Mutating a minibinder against a LytTR family DNA-binding domain-containing protein

The target is a LytTR family DNA-binding domain-containing protein from Cytophagales.

Target sequence: MTIKCMVIDDEPPARALLTSYISKVDDLKIVCQCSNSIEAFSFLQRNAVDLMFLDIQMPGMNGLELIKSLHRGPRIVLTTAFREYASEGFELDVLDYLVKPISFERFLKAIAKYHHYFPKPSTPDNAVATDAFDQAYMFIKVNKDQVKIFLKDILYMESIKDYLKIITEEKSYITYLRLSYMEEKLPEGRFLRVHKSYIVSLGKVKAFRNDTLKIGNAEIPVGRVYRQRFMDVFSPK

Starting binder sequence: SRIPELFDFLVIFAGTPQQEYDAAAIAYYVKEGDEEKYKEALNKFLKGLSEEDQKEIIEKVEKVYEELQ

In silico complex, binder last:
Amino acid sequence: MTIKCMVIDDEPPARALLTSYISKVDDLKIVCQCSNSIEAFSFLQRNAVDLMFLDIQMPGMNGLELIKSLHRGPRIVLTTAFREYASEGFELDVLDYLVKPISFERFLKAIAKYHHYFPKPSTPDNAVATDAFDQAYMFIKVNKDQVKIFLKDILYMESIKDYLKIITEEKSYITYLRLSYMEEKLPEGRFLRVHKSYIVSLGKVKAFRNDTLKIGNAEIPVGRVYRQRFMDVFSPK
Amino acid sequence: SRIPELFDFLVIFAGTPQQEYDAAAIAYYVKEGDEEKYKEALNKFLKGLSEEDQKEIIEKVEKVYEELQ
């Protein structure tokens, strides 16, 4: 079922960013965007909310006081401009902490925590469809077109001169992007750079031997400087 | 439906979380009709992009803004 999400932040671009991220995950639905704690509290008194993104620095009322006033509240992800609130010395009973500006990768990690700790029983479907990664997508520019690509469908990417070739389950795309940009944008732990010219989807790797991995119908070299990190992730002990 | 499409278009060019934030700001202020603030966010967003990309982005943002007036 759909996870009902609420965003509370007095900064309009911050609300808009999270709302846009929520819209890119099919099992999430934004049910309220609020600029202050009073508005948020009023909504929560009359409406069910599963997941809340709450700015800890909201003017007028401490966001922590809002959390403590909830009787049957949502699971909470705190957002903050200050890294020190996310340090180990800051103890709150919240699902996650996101330091602004929030990347899509970090947002997806918070959603993954929600699914891990609060799996929803599906009616005719099973819980497999609740993984945020399975429903995440991006747009890329192919010639003059915007093309939607689901992250779960990507096998690997190859840098070719000034272009990036993206190989998916069904077809390949060529776009004008740098491999390093995609390395920073893609979810850590799901994709890994294995060569100066390749990023692979770790879940799609079939085999690894002689510094070469197999993925789909391709064999991709693992570069010497990338080997240790690949071995740490692919064959953990 | 022009605003979600504008954000998705802008994010294609974003290489950092700050640029994704700036893209959200552009889309928000274009929706609100706030020319001064959308242009401020746009200037920040464009830093480091090629002249060709900057021109393409500016034309798209201005077109959407004009259509919503």

All structures and binding outcomes here are computational estimates, and none has been measured.

1. The binder mutation E5T replaces a helix 1 glutamate that only grazes target Q146. Bearing this substitution, the binder is predicted to bind more strongly, and it becomes the baseline. T5 makes no lasting contact, but binder P4 now meets target F139 and Q146, and binder Y28 meets target A16, while binder D8 loses its salt bridge to target K24. Any benefit is probably indirect.

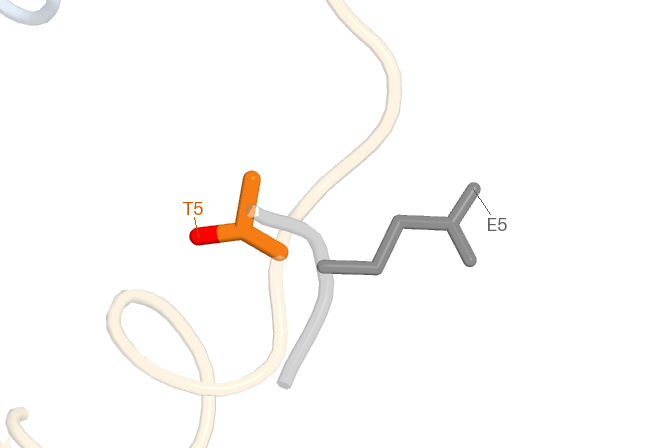
E5T, with no target residue near enough to draw; close-ups show old side chains in gray, new ones in orange and target residues in blue. Here and below, any dashes link polar atoms that lie close in one sampled model; the text counts only contacts that most of the models share.

2. A24K lengthens a helix 2 alanine that rests against target A16 and L17. Carrying it, the binder forms a predicted interaction far weaker than the baseline's. No reliable bound arrangement emerges, suggesting that a long, charged side chain does not fit this close, nonpolar contact.

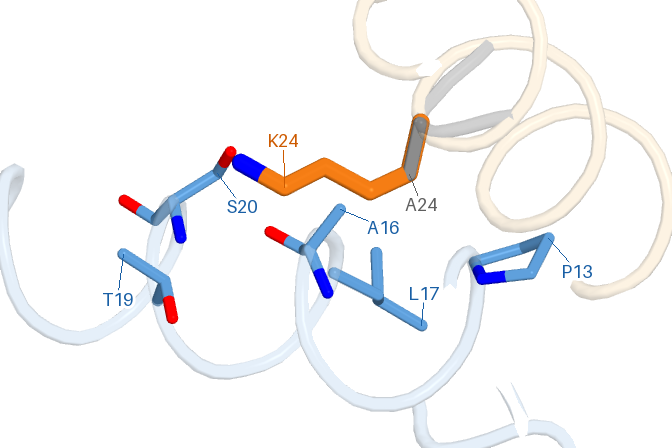
A24K overlaid on the earlier pose, with target P13, A16, L17, T19 and S20.

3. D8I+A14E+A24F alters binder D8, which lies against target F139; loop residue A14, which has a backbone hydrogen bond to target Y181; and A24 again. The combination appears to impair predicted binding severely. The complex cannot be modelled with confidence. Crowding at binder position 24 would fit the lysine result, but the other mutations may contribute.

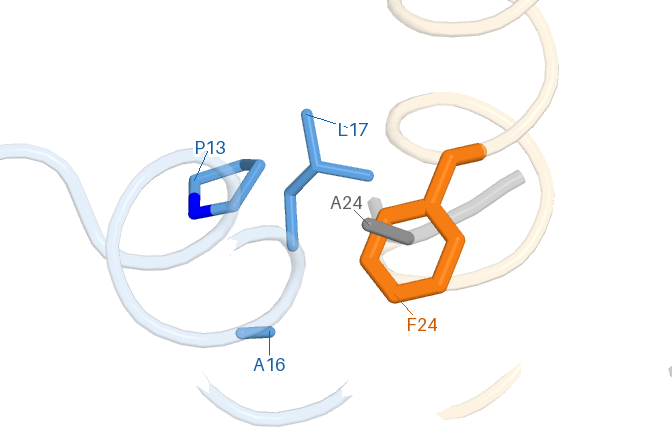
A24F with target P13, A16 and L17.

4. R2H+P4T+F7D changes helix 1, where R2 hydrogen-bonds to target S23 and Y137, P4 touches target F139 and Q146, and F7 lies against target L17, S20 and K24. Predicted binding goes down sharply. Binder H2 and T4 make no stable contacts, and D7 offers only a hydrogen bond to target S20. Exchanging aromatic packing for a charge is a plausible cause, though it is not tested alone.

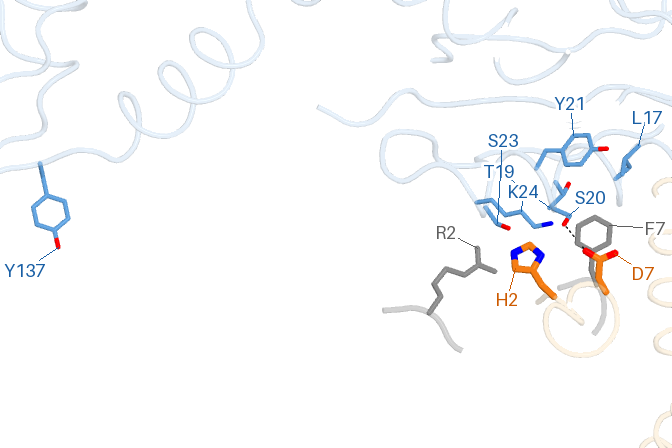
F7D and R2H with target L17, T19, S20, Y21, S23, K24 and Y137.

5. F13Y adds a hydroxyl to a helix 1 residue that has a backbone hydrogen bond to target Y181. This variant's computed binding is about on par with the baseline's, and the mutation is not kept. Binder Y13 bonds to target K141 instead, apparently an even trade.

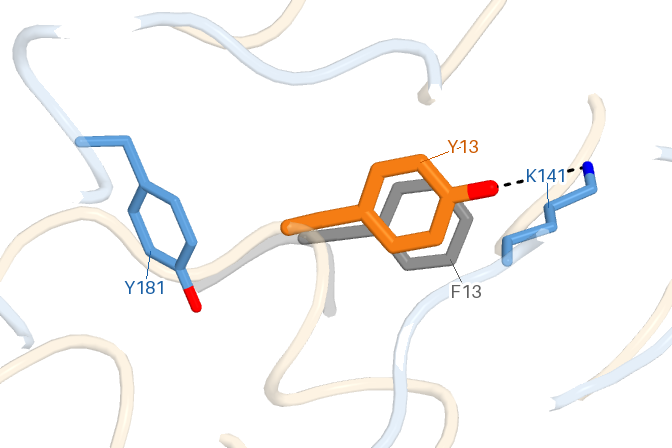
F13Y with target K141 and Y181.

6. R2N+I12E+Y21H replaces binder R2, the partner of target S23 and Y137; I12, which touches target F139, I140, K141 and Q146; and Y21 in helix 2, which hydrogen-bonds to target E11 and covers it along with P13, A14 and L17. Predicted binding after these mutations is much weaker. No dependable pose is found. Charging the isoleucine's position and shrinking the tyrosine could each sacrifice nonpolar packing.

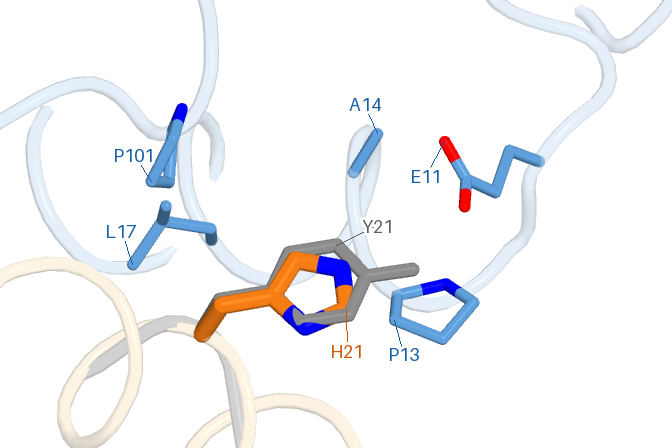
Y21H overlaid on the earlier pose, with target E11, P13, A14, L17 and P101.

7. D8S+F13L+E20Q changes binder D8, beside target F139; F13, with its backbone bond to target Y181; and E20 in helix 2, which hydrogen-bonds to target Y21. Bearing these substitutions, the binder is expected to bind far less strongly. Its placement is uncertain, leaving no contacts to show which mutation is responsible.

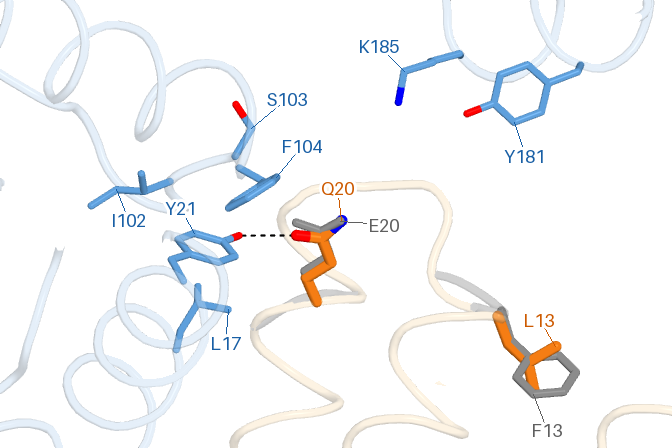
E20Q and F13L with target L17, Y21, I102, S103, F104, Y181 and K185.

8. V11M+P17A+E20Q combines the same glutamine with mutations at binder V11, which has a backbone hydrogen bond to target K185, and P17, which sits against target P101 and S103 from helix 2. Carrying these, the binder forms a stronger predicted interaction and becomes the baseline. Binder M11 and A17 preserve the old contacts. Q20 keeps the bond to target Y21, touches target S103 and bonds to the backbone of target F104. Binder F7 also gains target Y21, while binder A24 loses target A16. The glutamine amide, which can both donate and accept hydrogen bonds, may help, but the credit belongs to the set. E20Q alone evidently does not explain variant 7.

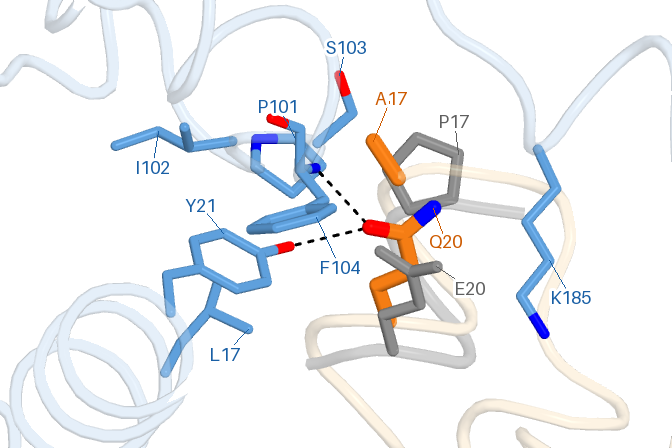
E20Q and P17A with target L17, Y21, P101, I102, S103, F104 and K185.

9. Q20Y+Y28W+D53E replaces that glutamine, the partner of target Y21, S103 and F104; binder Y28 in helix 2, which lies on target P12 and A16; and D53 in helix 4, which has no lasting contact. The set appears to impair modelled binding greatly. No convincing pose remains. Larger rings at either interface position could cause crowding, and tyrosine lacks the glutamine's amide.

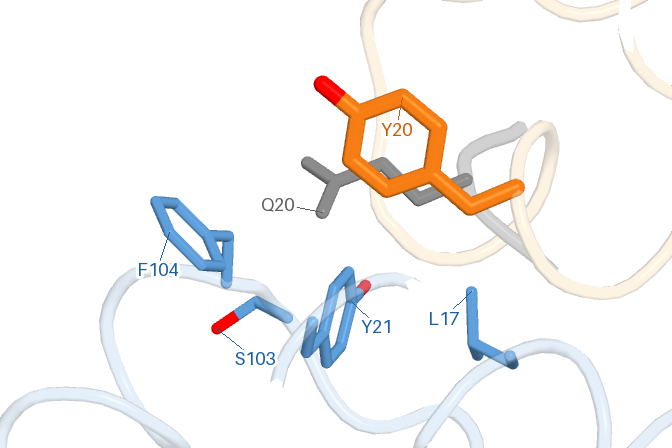
Q20Y with target L17, Y21, S103 and F104.

10. A17H puts a ring where the binder's alanine meets target P101 and S103. Predicted binding falls steeply. H17 touches only target S103. Binder A24 regains target A16, but binder Q20 loses its packing on target S103 and binder Y21 its packing on target E11. Since proline and alanine are both accommodated, histidine is probably too bulky and unsettles its neighbors.

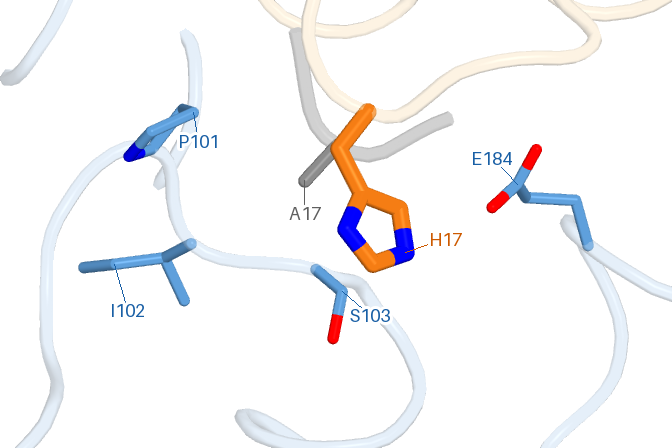
A17H with target P101, I102, S103 and E184.

11. R2L removes the binder arginine that hydrogen-bonds to target S23 and Y137. Here the computed binding roughly matches that of the baseline, which stays in place. L2 makes no steady contact, binder P4 leaves target F139 and Q146, and binder F7 trades target Y21 for K24. These contacts at the start of helix 1 seem dispensable, which points toward the other mutations in variants 4 and 6.

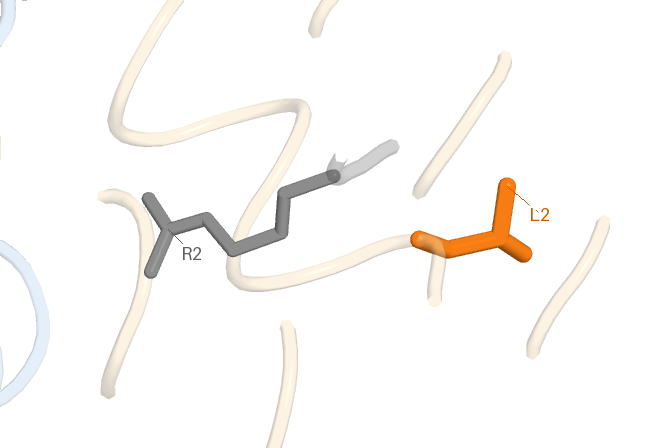
R2L with the old binder overlaid on the new pose and no target residue near enough to draw.

12. D8W replaces a binder aspartate that, in the current baseline, touches target F139 and again forms a salt bridge with target K24. Predicted binding after D8W is stronger, and this variant becomes the baseline. The pose shifts, with W8 lying against target Y21, K24 and F104. Binder Q18 gains target P101, while binder R2 loses its bond to target S23 and binder P4 leaves target F139 and Q146. Burying the broad indole against aromatic rings and the lysine's hydrocarbon stem probably outweighs the lost ion pair.

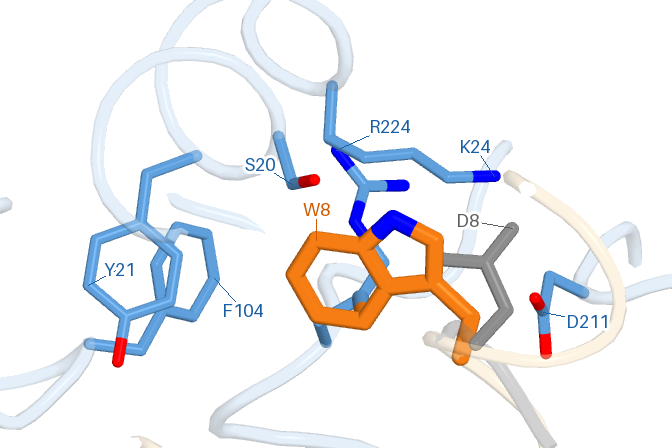
D8W with the old binder overlaid on the new pose, showing target S20, Y21, K24, F104, D211 and R224.

13. Y28S removes the binder ring that covers target P12 and A16. Bearing this substitution, the binder is predicted to bind much less strongly. It has no well-defined pose, probably because serine is too short and polar to cover that patch. Size alone may not suffice, since tryptophan here was part of the poorly faring variant 9.

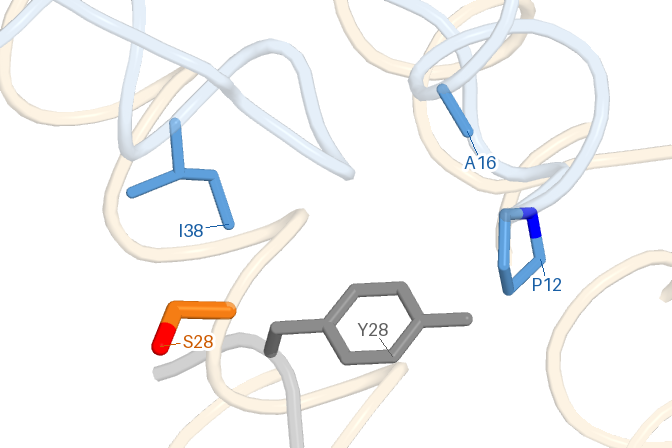
Y28S with target P12, A16 and I38.

14. Y21N shortens the binder tyrosine that hydrogen-bonds to target E11 and lies across target E11, P13, A14 and L17. Carrying it, the binder forms a far weaker modelled interaction than the baseline. Of those partners N21 keeps only L17, while adding target P101 and a bond to the backbone of target I102. These apparently cannot replace the ring's packing and the hydroxyl's reach, a reading that also fits the histidine in variant 6.

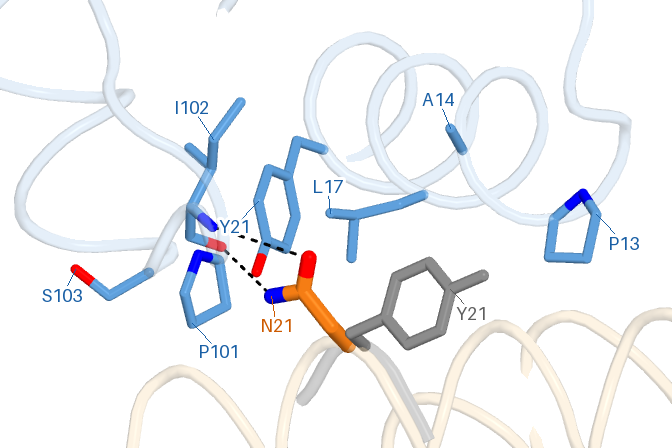
Y21N with target P13, A14, L17, Y21, P101, I102 and S103.

15. A25V enlarges a helix 2 alanine that touches target P13. The mutation appears to impair predicted binding. V25 still meets that proline, but binder Y21 loses its packing on target E11, A14 and L17. The branched side chain probably props the helix away from the surface, at the expense of the tyrosine one turn earlier.

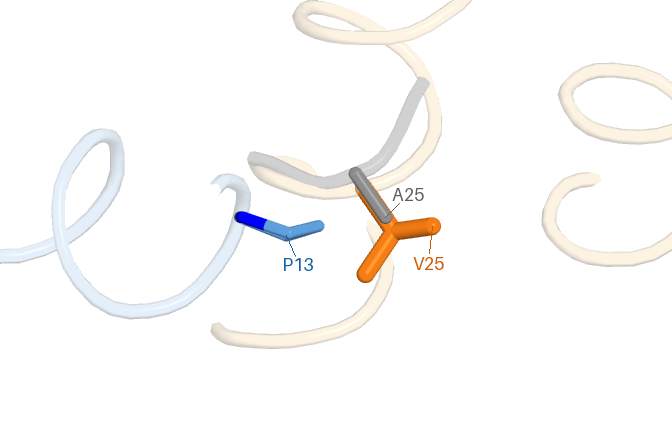
A25V with target P13.

16. M11I+Y28K+Y29E changes binder M11, now only brushing target Y21 and F104; Y28, on target P12 and A16; and Y29, on target P13. Expected binding drops a long way. No trustworthy pose is obtained. Charged side chains are likely poor substitutes for rings on these prolines, and variant 13 suggests that losing Y28 could be enough, so the role of Y29 remains unresolved.

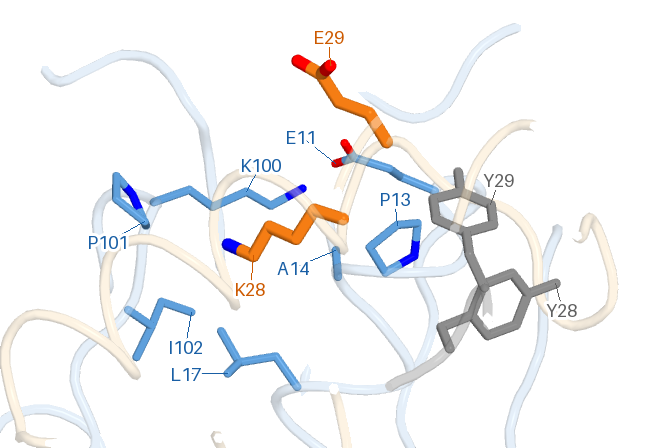
Y28K and Y29E overlaid on the earlier pose, with target E11, P13, A14, L17, K100, P101 and I102.

17. W8D+A17G+D53E removes the binder tryptophan from target Y21, K24 and F104, trims A17 beside target P101 and S103, and lengthens the noncontacting D53. This variant's predicted binding is far weaker than the baseline's. The pose shifts, and binder D8 returns to target F139 and the K24 salt bridge. G17 scarcely reaches its partners, and E53 makes no stable contact. Undoing D8W probably explains part of the loss, and glycine may add to it by giving up packing and loosening the helix.

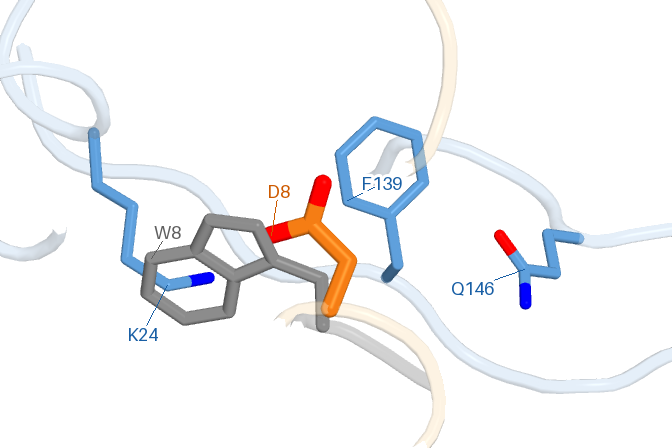
W8D with the old binder overlaid on the new pose, showing target K24, F139 and Q146.

18. A25E places a glutamate where the binder's alanine touches target P13. Predicted binding after this mutation is much weaker. The binder cannot be placed reliably. As with valine, space seems limiting, and a negative charge near target E11 may add repulsion.

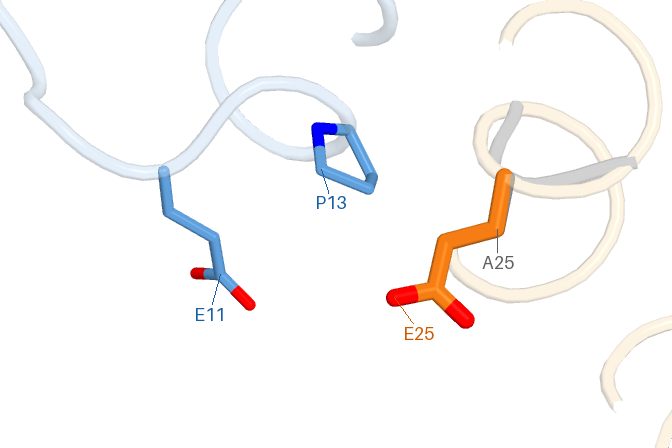
A25E overlaid on the earlier pose, with target E11 and P13.

The best design overall is variant 12, which carries E5T+D8W+V11M+P17A+E20Q. Its interface is modelled with confidence, and it is predicted to bind far better than the starting design.

Final binder sequence: SRIPTLFWFLMIFAGTAQQQYDAAAIAYYVKEGDEEKYKEALNKFLKGLSEEDQKEIIEKVEKVYEELQ

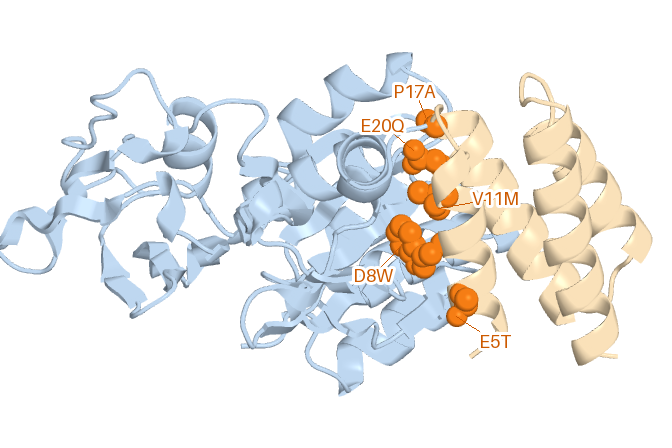
The final complex, with the target in pale blue, the binder in pale orange and side chains that differ from the start as orange spheres.

The predictions favor a binder that covers this target's nonpolar surface with aromatic rings and keeps small residues where helix 2 comes closest. In helix 1, binder F7 lies on target L17, S20 and Y21, and tryptophan is preferred to aspartate at binder position 8, against target Y21, K24 and F104. In helix 2, binder Y21 spans target E11, P13, A14 and L17, and binder Y28 covers target P12 and A16. Binder Y29 on target P13 and binder Q20, bonded to target Y21 and the F104 backbone, complete the core, although neither they nor F7 are tested singly.

Alanine is favored at binder positions 17, 24 and 25, facing target P101 and S103, L17, and P13 respectively, with proline also accommodated at 17. The predictions argue against bulk or charge at these tight positions, and against replacing binder Y21 or Y28 with short polar residues, even when a new hydrogen bond results.